Scientist: The site on this target, the head-to-tail stopper from Zetavirus, mixes greasy, polar and charged residues across strands and loops. How can a helical minibinder of 89 residues cover the greasy parts without burying polar groups that have no partner?

The target sequence is: MLTTLRSPDLVHRLRPGTRVDGVGDTVRDWRTPERVRIPNATLEPVTSTATDGSVLIIESQRRLLIVGTFDLKATDRVEADGEVWRVDGVPAVRRGLITGTHTAVKLERIEAR

The starting binder is: SELREAARRLLEEYNVQPEMLAEVKAEAGRNPARAARLMESAMIIDRYIEYLIRKGASLEELRSFIEKAATLTIEEAGEIARRALEAEQ

The two are predicted to dock like this:
Amino acid sequence: MLTTLRSPDLVHRLRPGTRVDGVGDTVRDWRTPERVRIPNATLEPVTSTATDGSVLIIESQRRLLIVGTFDLKATDRVEADGEVWRVDGVPAVRRGLITGTHTAVKLERIEAR
Amino acid sequence: SELREAARRLLEEYNVQPEMLAEVKAEAGRNPARAARLMESAMIIDRYIEYLIRKGASLEELRSFIEKAATLTIEEAGEIARRALEAEQ
């Protein structure tokens, strides 16, 4: 089982609260999100292969790898590397014979506007 | 399952699983970006082994792949696994 590839990164889950808006609907509230350390997490580059065979790093994306499982939803955000990232897709739990139990998910940087 | 347990034993017997873990760990200290690519290759190899188990491959087919992977780099074994999975389509 892979217990760690390297020293874990400092990674936090941001989970929104809820509030009632001006028309009475319940909406997500990002003003004071619940912030919880994700233990045993590493943030890895996402790469692609160009048509000439060279490897390109996609700076707006990261792969989050967590040893074991963690309560992470597609609607959560992730804080790491001084940035805030949205969860891209549903975190996948795998039980590999070589790689062991781990959770993998792609992250996309939230653009400041 | 019985075939999944056989795969686990073969990966240990041919030293595939321990050597891949050791290589990824060593590379993580030197070149984290390459270590991530090696880990991705290992995950693809895992997916192909799971595919063989789910389709009910023979013990000989499973052993043949694991034995071959023991003679290859992680990247080479991962590429074979990737192409085999793509041929599914």

Colleague: We can compare mutants with the reference, the best binder so far. All structures and effects on binding here are inferred from computer predictions, not measured. The starting binder has no reliably predicted position on the target.

Scientist: Is the D46M mutant a stronger binder?

Colleague: No, it is predicted to be weaker. Methionine replaces a short, charged side chain in helix 3 with a flexible, greasy one. Neither version docks convincingly, so contacts can't explain the drop.

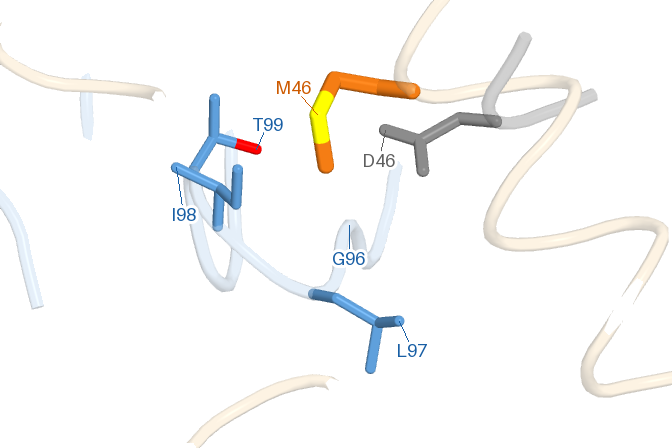
D46M near target G96, L97, I98 and T99, with the old side chain gray, the new one orange and target residues blue. Dashes in these pictures mark polar contacts in a single prediction; the description keeps to bonds found in a majority of the models.

Scientist: Does I49E give the target a stronger partner?

Colleague: No, a weaker one in the prediction. This puts a charge in place of a hydrocarbon, one turn further along helix 3. The binder still finds no clear placement, so the cause is open.

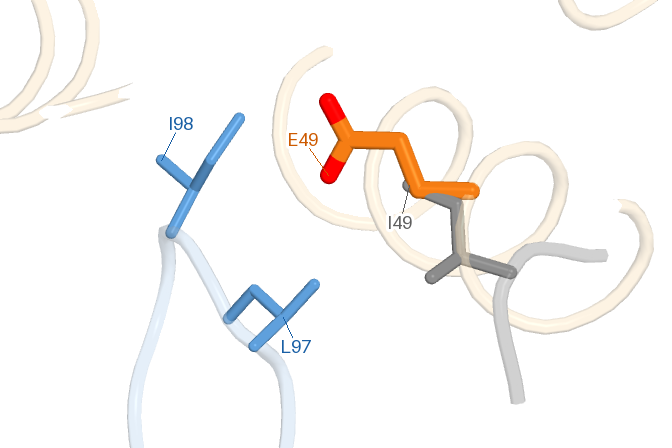
I49E with target L97 and I98.

Scientist: Would L21F/A28K/E40D be a gain or a loss for binding?

Colleague: A predicted loss. Helix 2 acquires an aromatic ring and a positive charge, while an acid in helix 3 shortens. With docking still uncertain, no single replacement can be blamed.

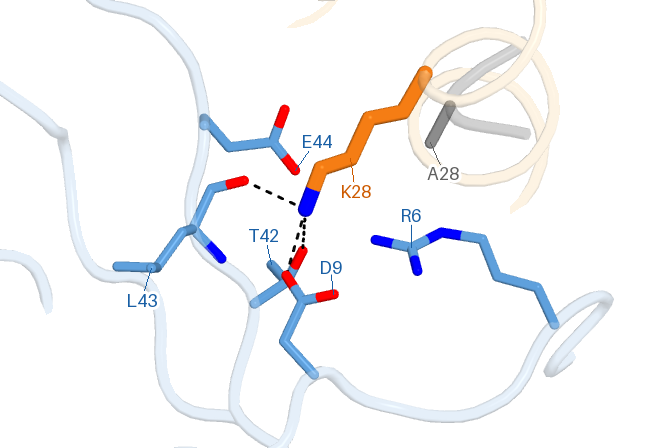
A28K with target R6, D9, T42, L43 and E44, the old binder overlaid on the new pose.

Scientist: How would you describe the impact of L11R?

Colleague: Most likely negative, by the prediction. Arginine brings length and charge to a hydrophobic position in helix 1, but there are no trustworthy contacts to compare.

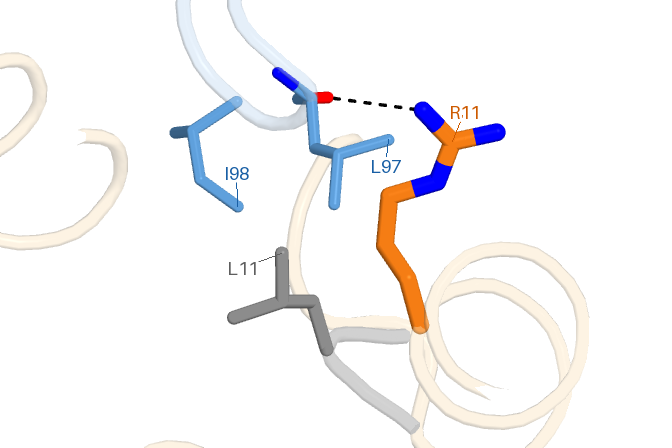
L11R with target L97 and I98.

Scientist: Does Q17I/D46P/R47A bind more strongly?

Colleague: No, it is expected to bind more weakly. Helix 2 loses an amide and helix 3 two charges. Proline may also disturb the helix, though the unresolved docking can't confirm that. The starting binder remains the reference.

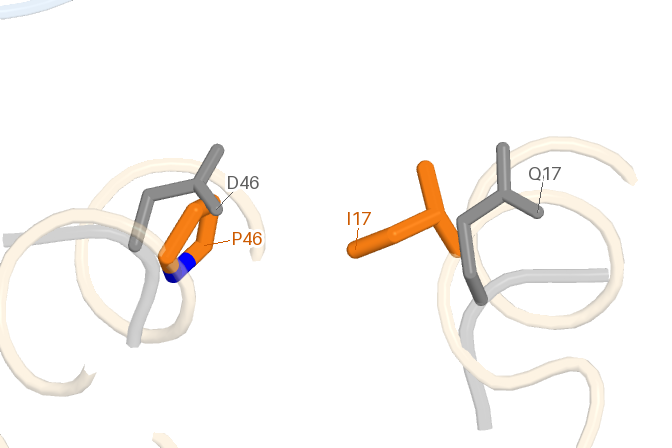
D46P and Q17I, the old binder overlaid on the new pose, with no target residue close enough to draw.

Scientist: Could you check whether I45M makes a stronger partner?

Colleague: Yes, a stronger one is predicted, and it becomes the reference. The binder now takes a definite position, with M45 in helix 3 resting against I98 in a target loop. Methionine is unbranched and more flexible than isoleucine, so it may mold around that side chain more easily.

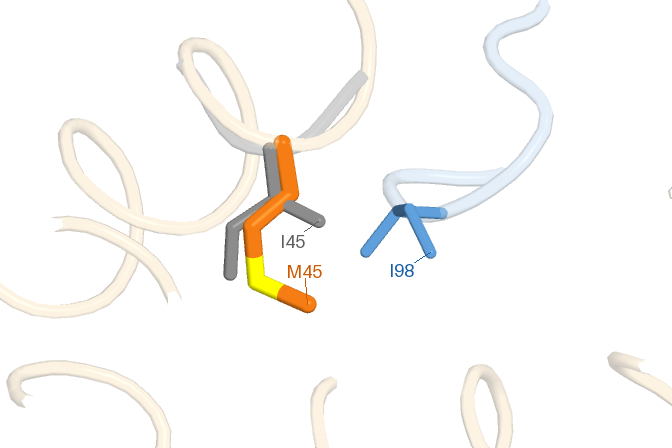
I45M with target I98, the old binder overlaid on the new pose.

Scientist: Is D46E a gain or a loss?

Colleague: A computed loss. In the reference, D46 lies against target G96, I98 and T99, hydrogen bonding to the backbone of L97, I98 and T99 and to the T99 side chain. Glutamate keeps the charge, yet the docking becomes unreliable. Its extra carbon probably carries the carboxylate out of register with the loop.

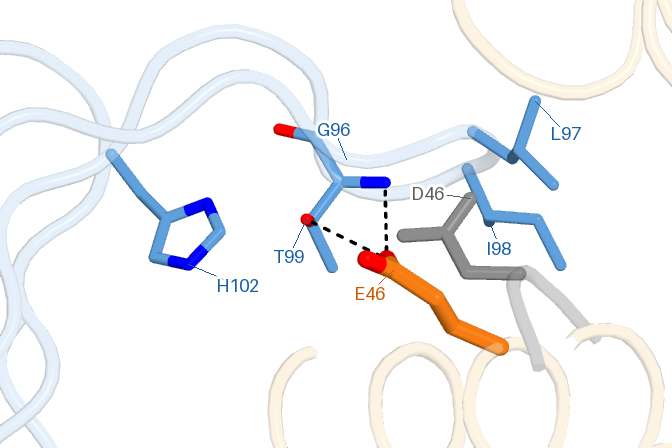
D46E with target G96, L97, I98, T99 and H102.

Scientist: What impact does L11V have?

Colleague: Most likely negligible, according to the prediction. Valine keeps leucine's contacts with target L97 and I98, and binder R8 now touches that L97 too. A smaller aliphatic group seems sufficient, but the reference keeps leucine.

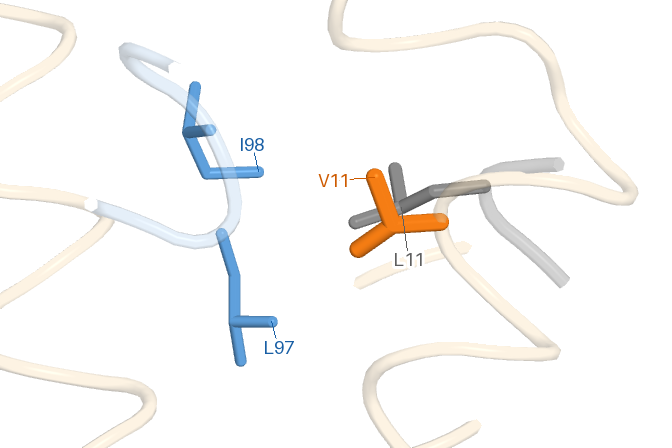
L11V with target L97 and I98.

Scientist: Is L11F a stronger binder?

Colleague: No, it is modelled as weaker, with no dependable placement. The ring may be too bulky for the space beside target L97 and I98. Together with the arginine and valine mutants, this suggests a need for a modest, greasy side chain.

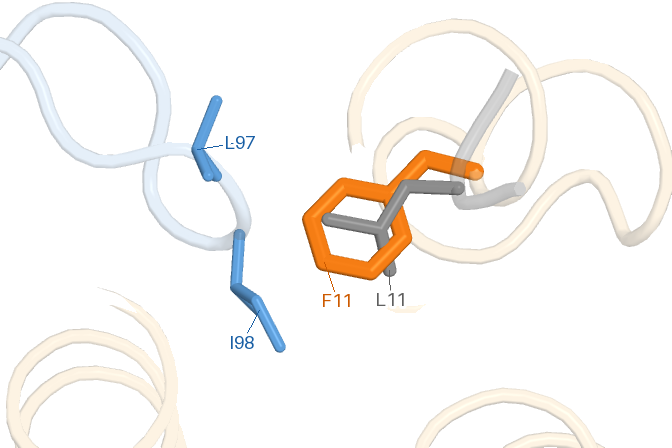
L11F with target L97 and I98.

Scientist: Does D46N offer the target a stronger partner than the reference?

Colleague: No, a weaker one is expected, and the defined arrangement on the target loop disappears. Asparagine matches aspartate's size, but loses the charge and swaps an acceptor oxygen for a donor. Backbone NH groups need acceptors, so a short carboxylate plausibly suits this loop best. Methionine, proline and glutamate don't supply one either.

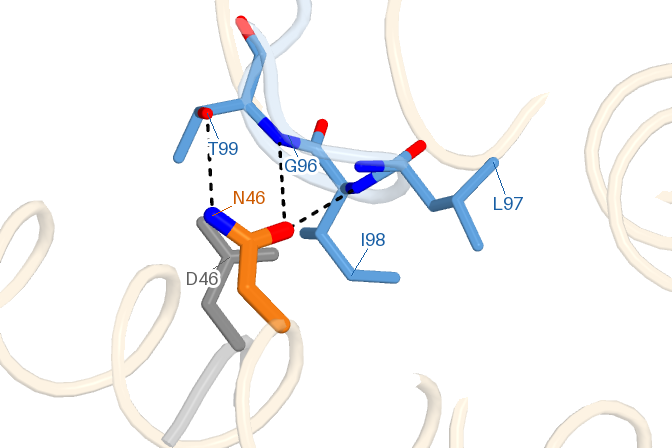
D46N with target G96, L97, I98 and T99.

Scientist: Would V24S be a gain or a loss?

Colleague: A loss, as computed. V24 in helix 2 only grazes V67 on a target strand, yet serine leaves the docking uncertain. That slight contact hardly explains it; valine may also support the binder's own fold.

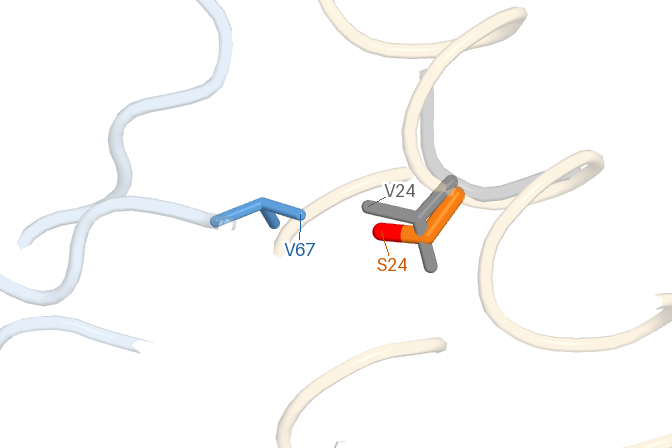
V24S with target V67, the mutant overlaid on the reference pose.

Scientist: How does K25R/I49A/E50T affect binding?

Colleague: Negatively, the prediction suggests, and no clear pose survives. In the reference, K25 contacts target N40, I49 meets target I98, and E50 skims target L97. Shrinking I49 could uncover a hydrophobic surface, but the three effects can't be separated.

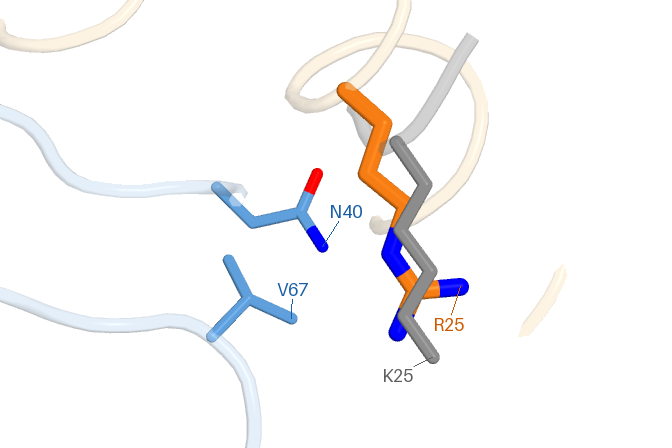
K25R with target N40 and V67.

Scientist: Is the L21E mutant stronger?

Colleague: No, it is predicted to bind about as well. Leucine in helix 2 only brushes target V67 and T99. Glutamate sits more fully against V67, as does binder V24, while binder Q17 loses its hydrogen bond to the backbone of target L97. These shifts may cancel, and the reference stays.

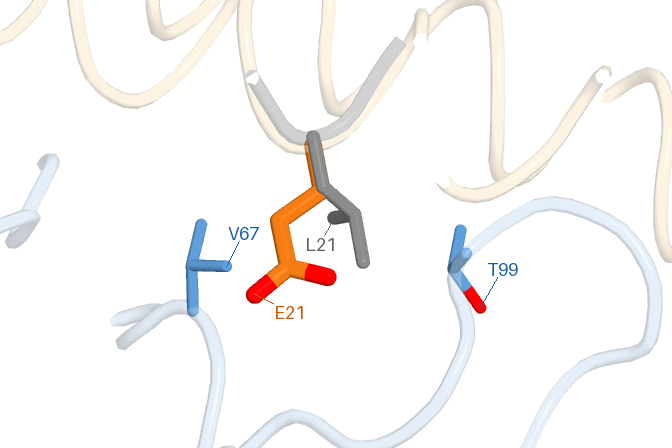
L21E with target V67 and T99.

Scientist: Does Q17R make a stronger partner?

Colleague: No, a weaker one in the model, without a settled position. Q17 hydrogen bonds to the backbone of target L97 and lies along I98, T99 and G100. Since L21E loses that bond at no net cost, arginine's bulk or charge may be the bigger problem.

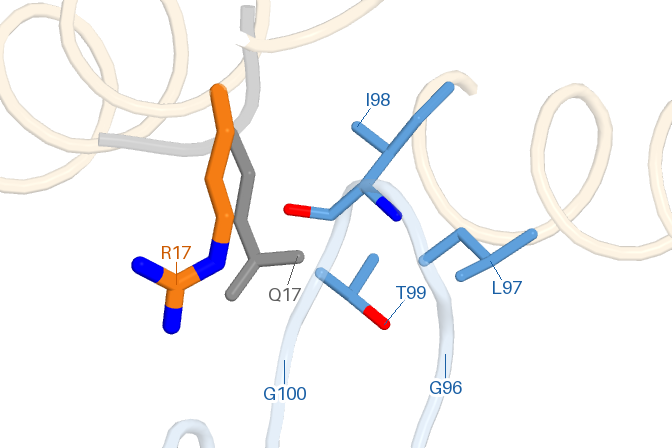
Q17R with target G96, L97, I98, T99 and G100.

Scientist: Is A42E a gain or a loss?

Colleague: A large predicted loss. A42 in helix 3 makes only glancing contact with target I98 and T99, but glutamate leaves no credible docking. A light contact needn't mean spare room: alanine's small size may be what lets the loop approach.

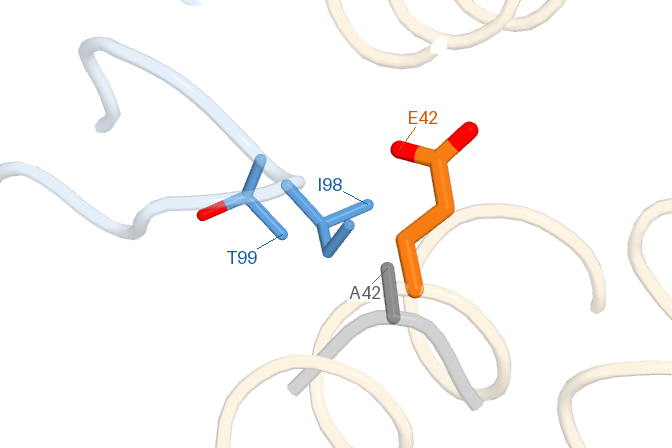
A42E with target I98 and T99.

Scientist: How would you describe the effect of M20N?

Colleague: Strongly negative, going by the prediction. M20 reaches from helix 2 to press against target I98 and T99, and with asparagine the placement is no longer secure. A shorter, polar side chain probably can't replace that hydrophobic cover.

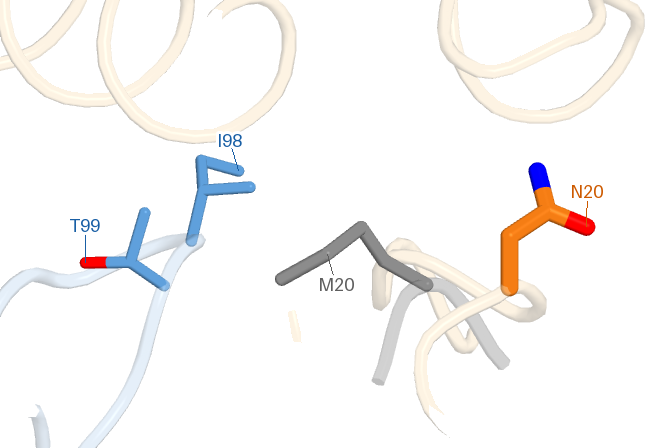
M20N with target I98 and T99, the mutant overlaid on the reference pose.

Scientist: Is P32L/K55R/A84G a stronger binder?

Colleague: Yes, it is predicted to be far stronger, and it becomes the reference. P32 in helix 3 has no consistent target contact, whereas L32 nestles against target D9, V11, T42 and L43, and its backbone hydrogen bonds to D9. Unlike proline, leucine has a backbone NH to donate. Binder A35 also meets target T42. Positions 55 in helix 3 and 84 in helix 5 hold no lasting target contact before or after. L32 is therefore the likeliest cause, though no mutant isolates it.

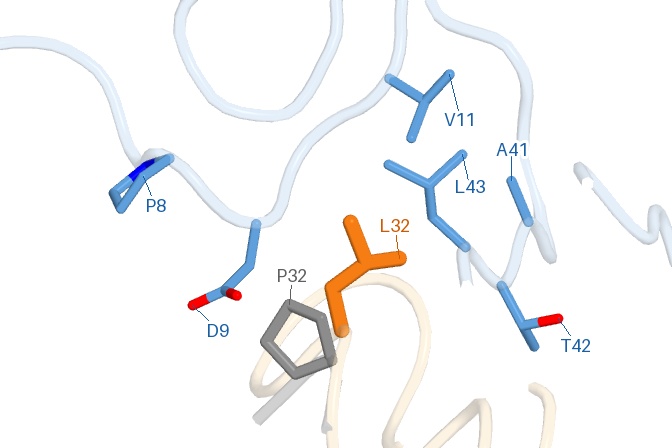
P32L with target P8, D9, V11, A41, T42 and L43, the old binder overlaid on the new pose.

Scientist: Does A7G/K25Y/A42Q give the target a stronger partner?

Colleague: No, a much weaker one is expected, with no reliable docking. In the reference, A7 in helix 1 grazes target L97, K25 lies against target N40 and V67, and A42 just reaches target I98 and T99. Crowding by glutamine would fit the A42E result, but glycine could loosen its helix and tyrosine might fit poorly.

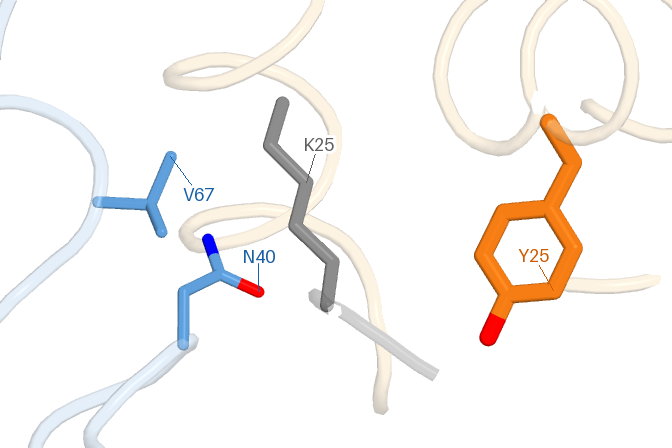
K25Y with target N40 and V67, the mutant overlaid on the reference pose.

Scientist: Would A33P be a gain or a loss?

Colleague: A predicted gain, so it is kept. Both residues only skim target D9. Binder L21 gains contact with target V67, while binder A35 loses its contact with target T42. That exchange doesn't clearly explain the result. Proline is often comfortable in a helix's first turn, and may steady the start of helix 3 beside L32.

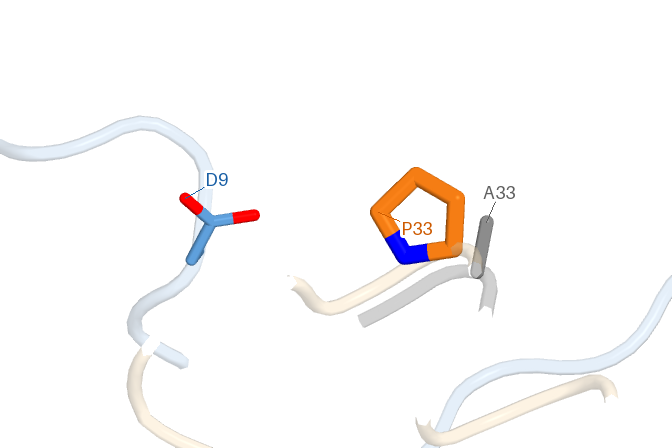
A33P with target D9.

Scientist: Which design is best overall?

Colleague: The one carrying P32L/A33P/I45M/K55R/A84G. It is predicted to bind far better than the starting binder, with a well-defined interface.

Its sequence is: SELREAARRLLEEYNVQPEMLAEVKAEAGRNLPRAARLMESAMIMDRYIEYLIRRGASLEELRSFIEKAATLTIEEAGEIARRGLEAEQ

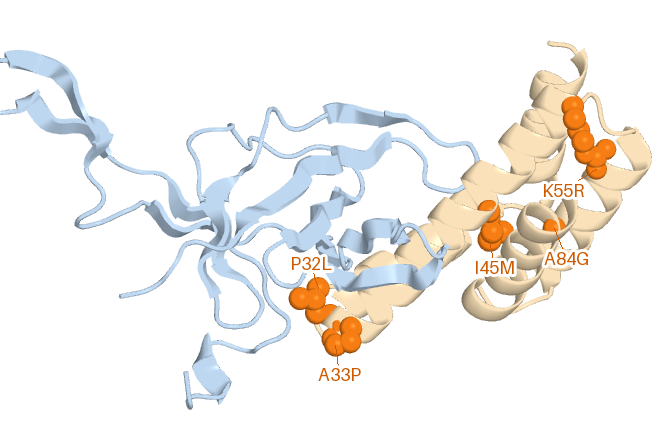
The final complex, with the target pale blue, the binder pale orange and side chains that differ from the start as orange spheres.

Scientist: So what does this target want from a binder?

Colleague: The predictions favor a close fit around the target loop from G96 to G100. Binder D46 supplies a short carboxylate for its backbone and T99, with Q17 adding a hydrogen bond. Binder L11, M20, M45 and I49 give hydrophobic cover to target I98 and its neighbors, while A42 stays small. Binder M39 and M43 also meet target T99 and H102, though neither is varied here.

They also favor a second foothold, with leucine at binder position 32 against target D9, V11, T42 and L43, followed by proline. Binder L21, K25 and A28 span target V67 and N40, and position 21 tolerates an acid.

On these predictions, avoid lengthening or neutralizing binder D46, enlarging A42, putting bulky groups at 11 or arginine at 17, and making 20, 24 or 49 polar.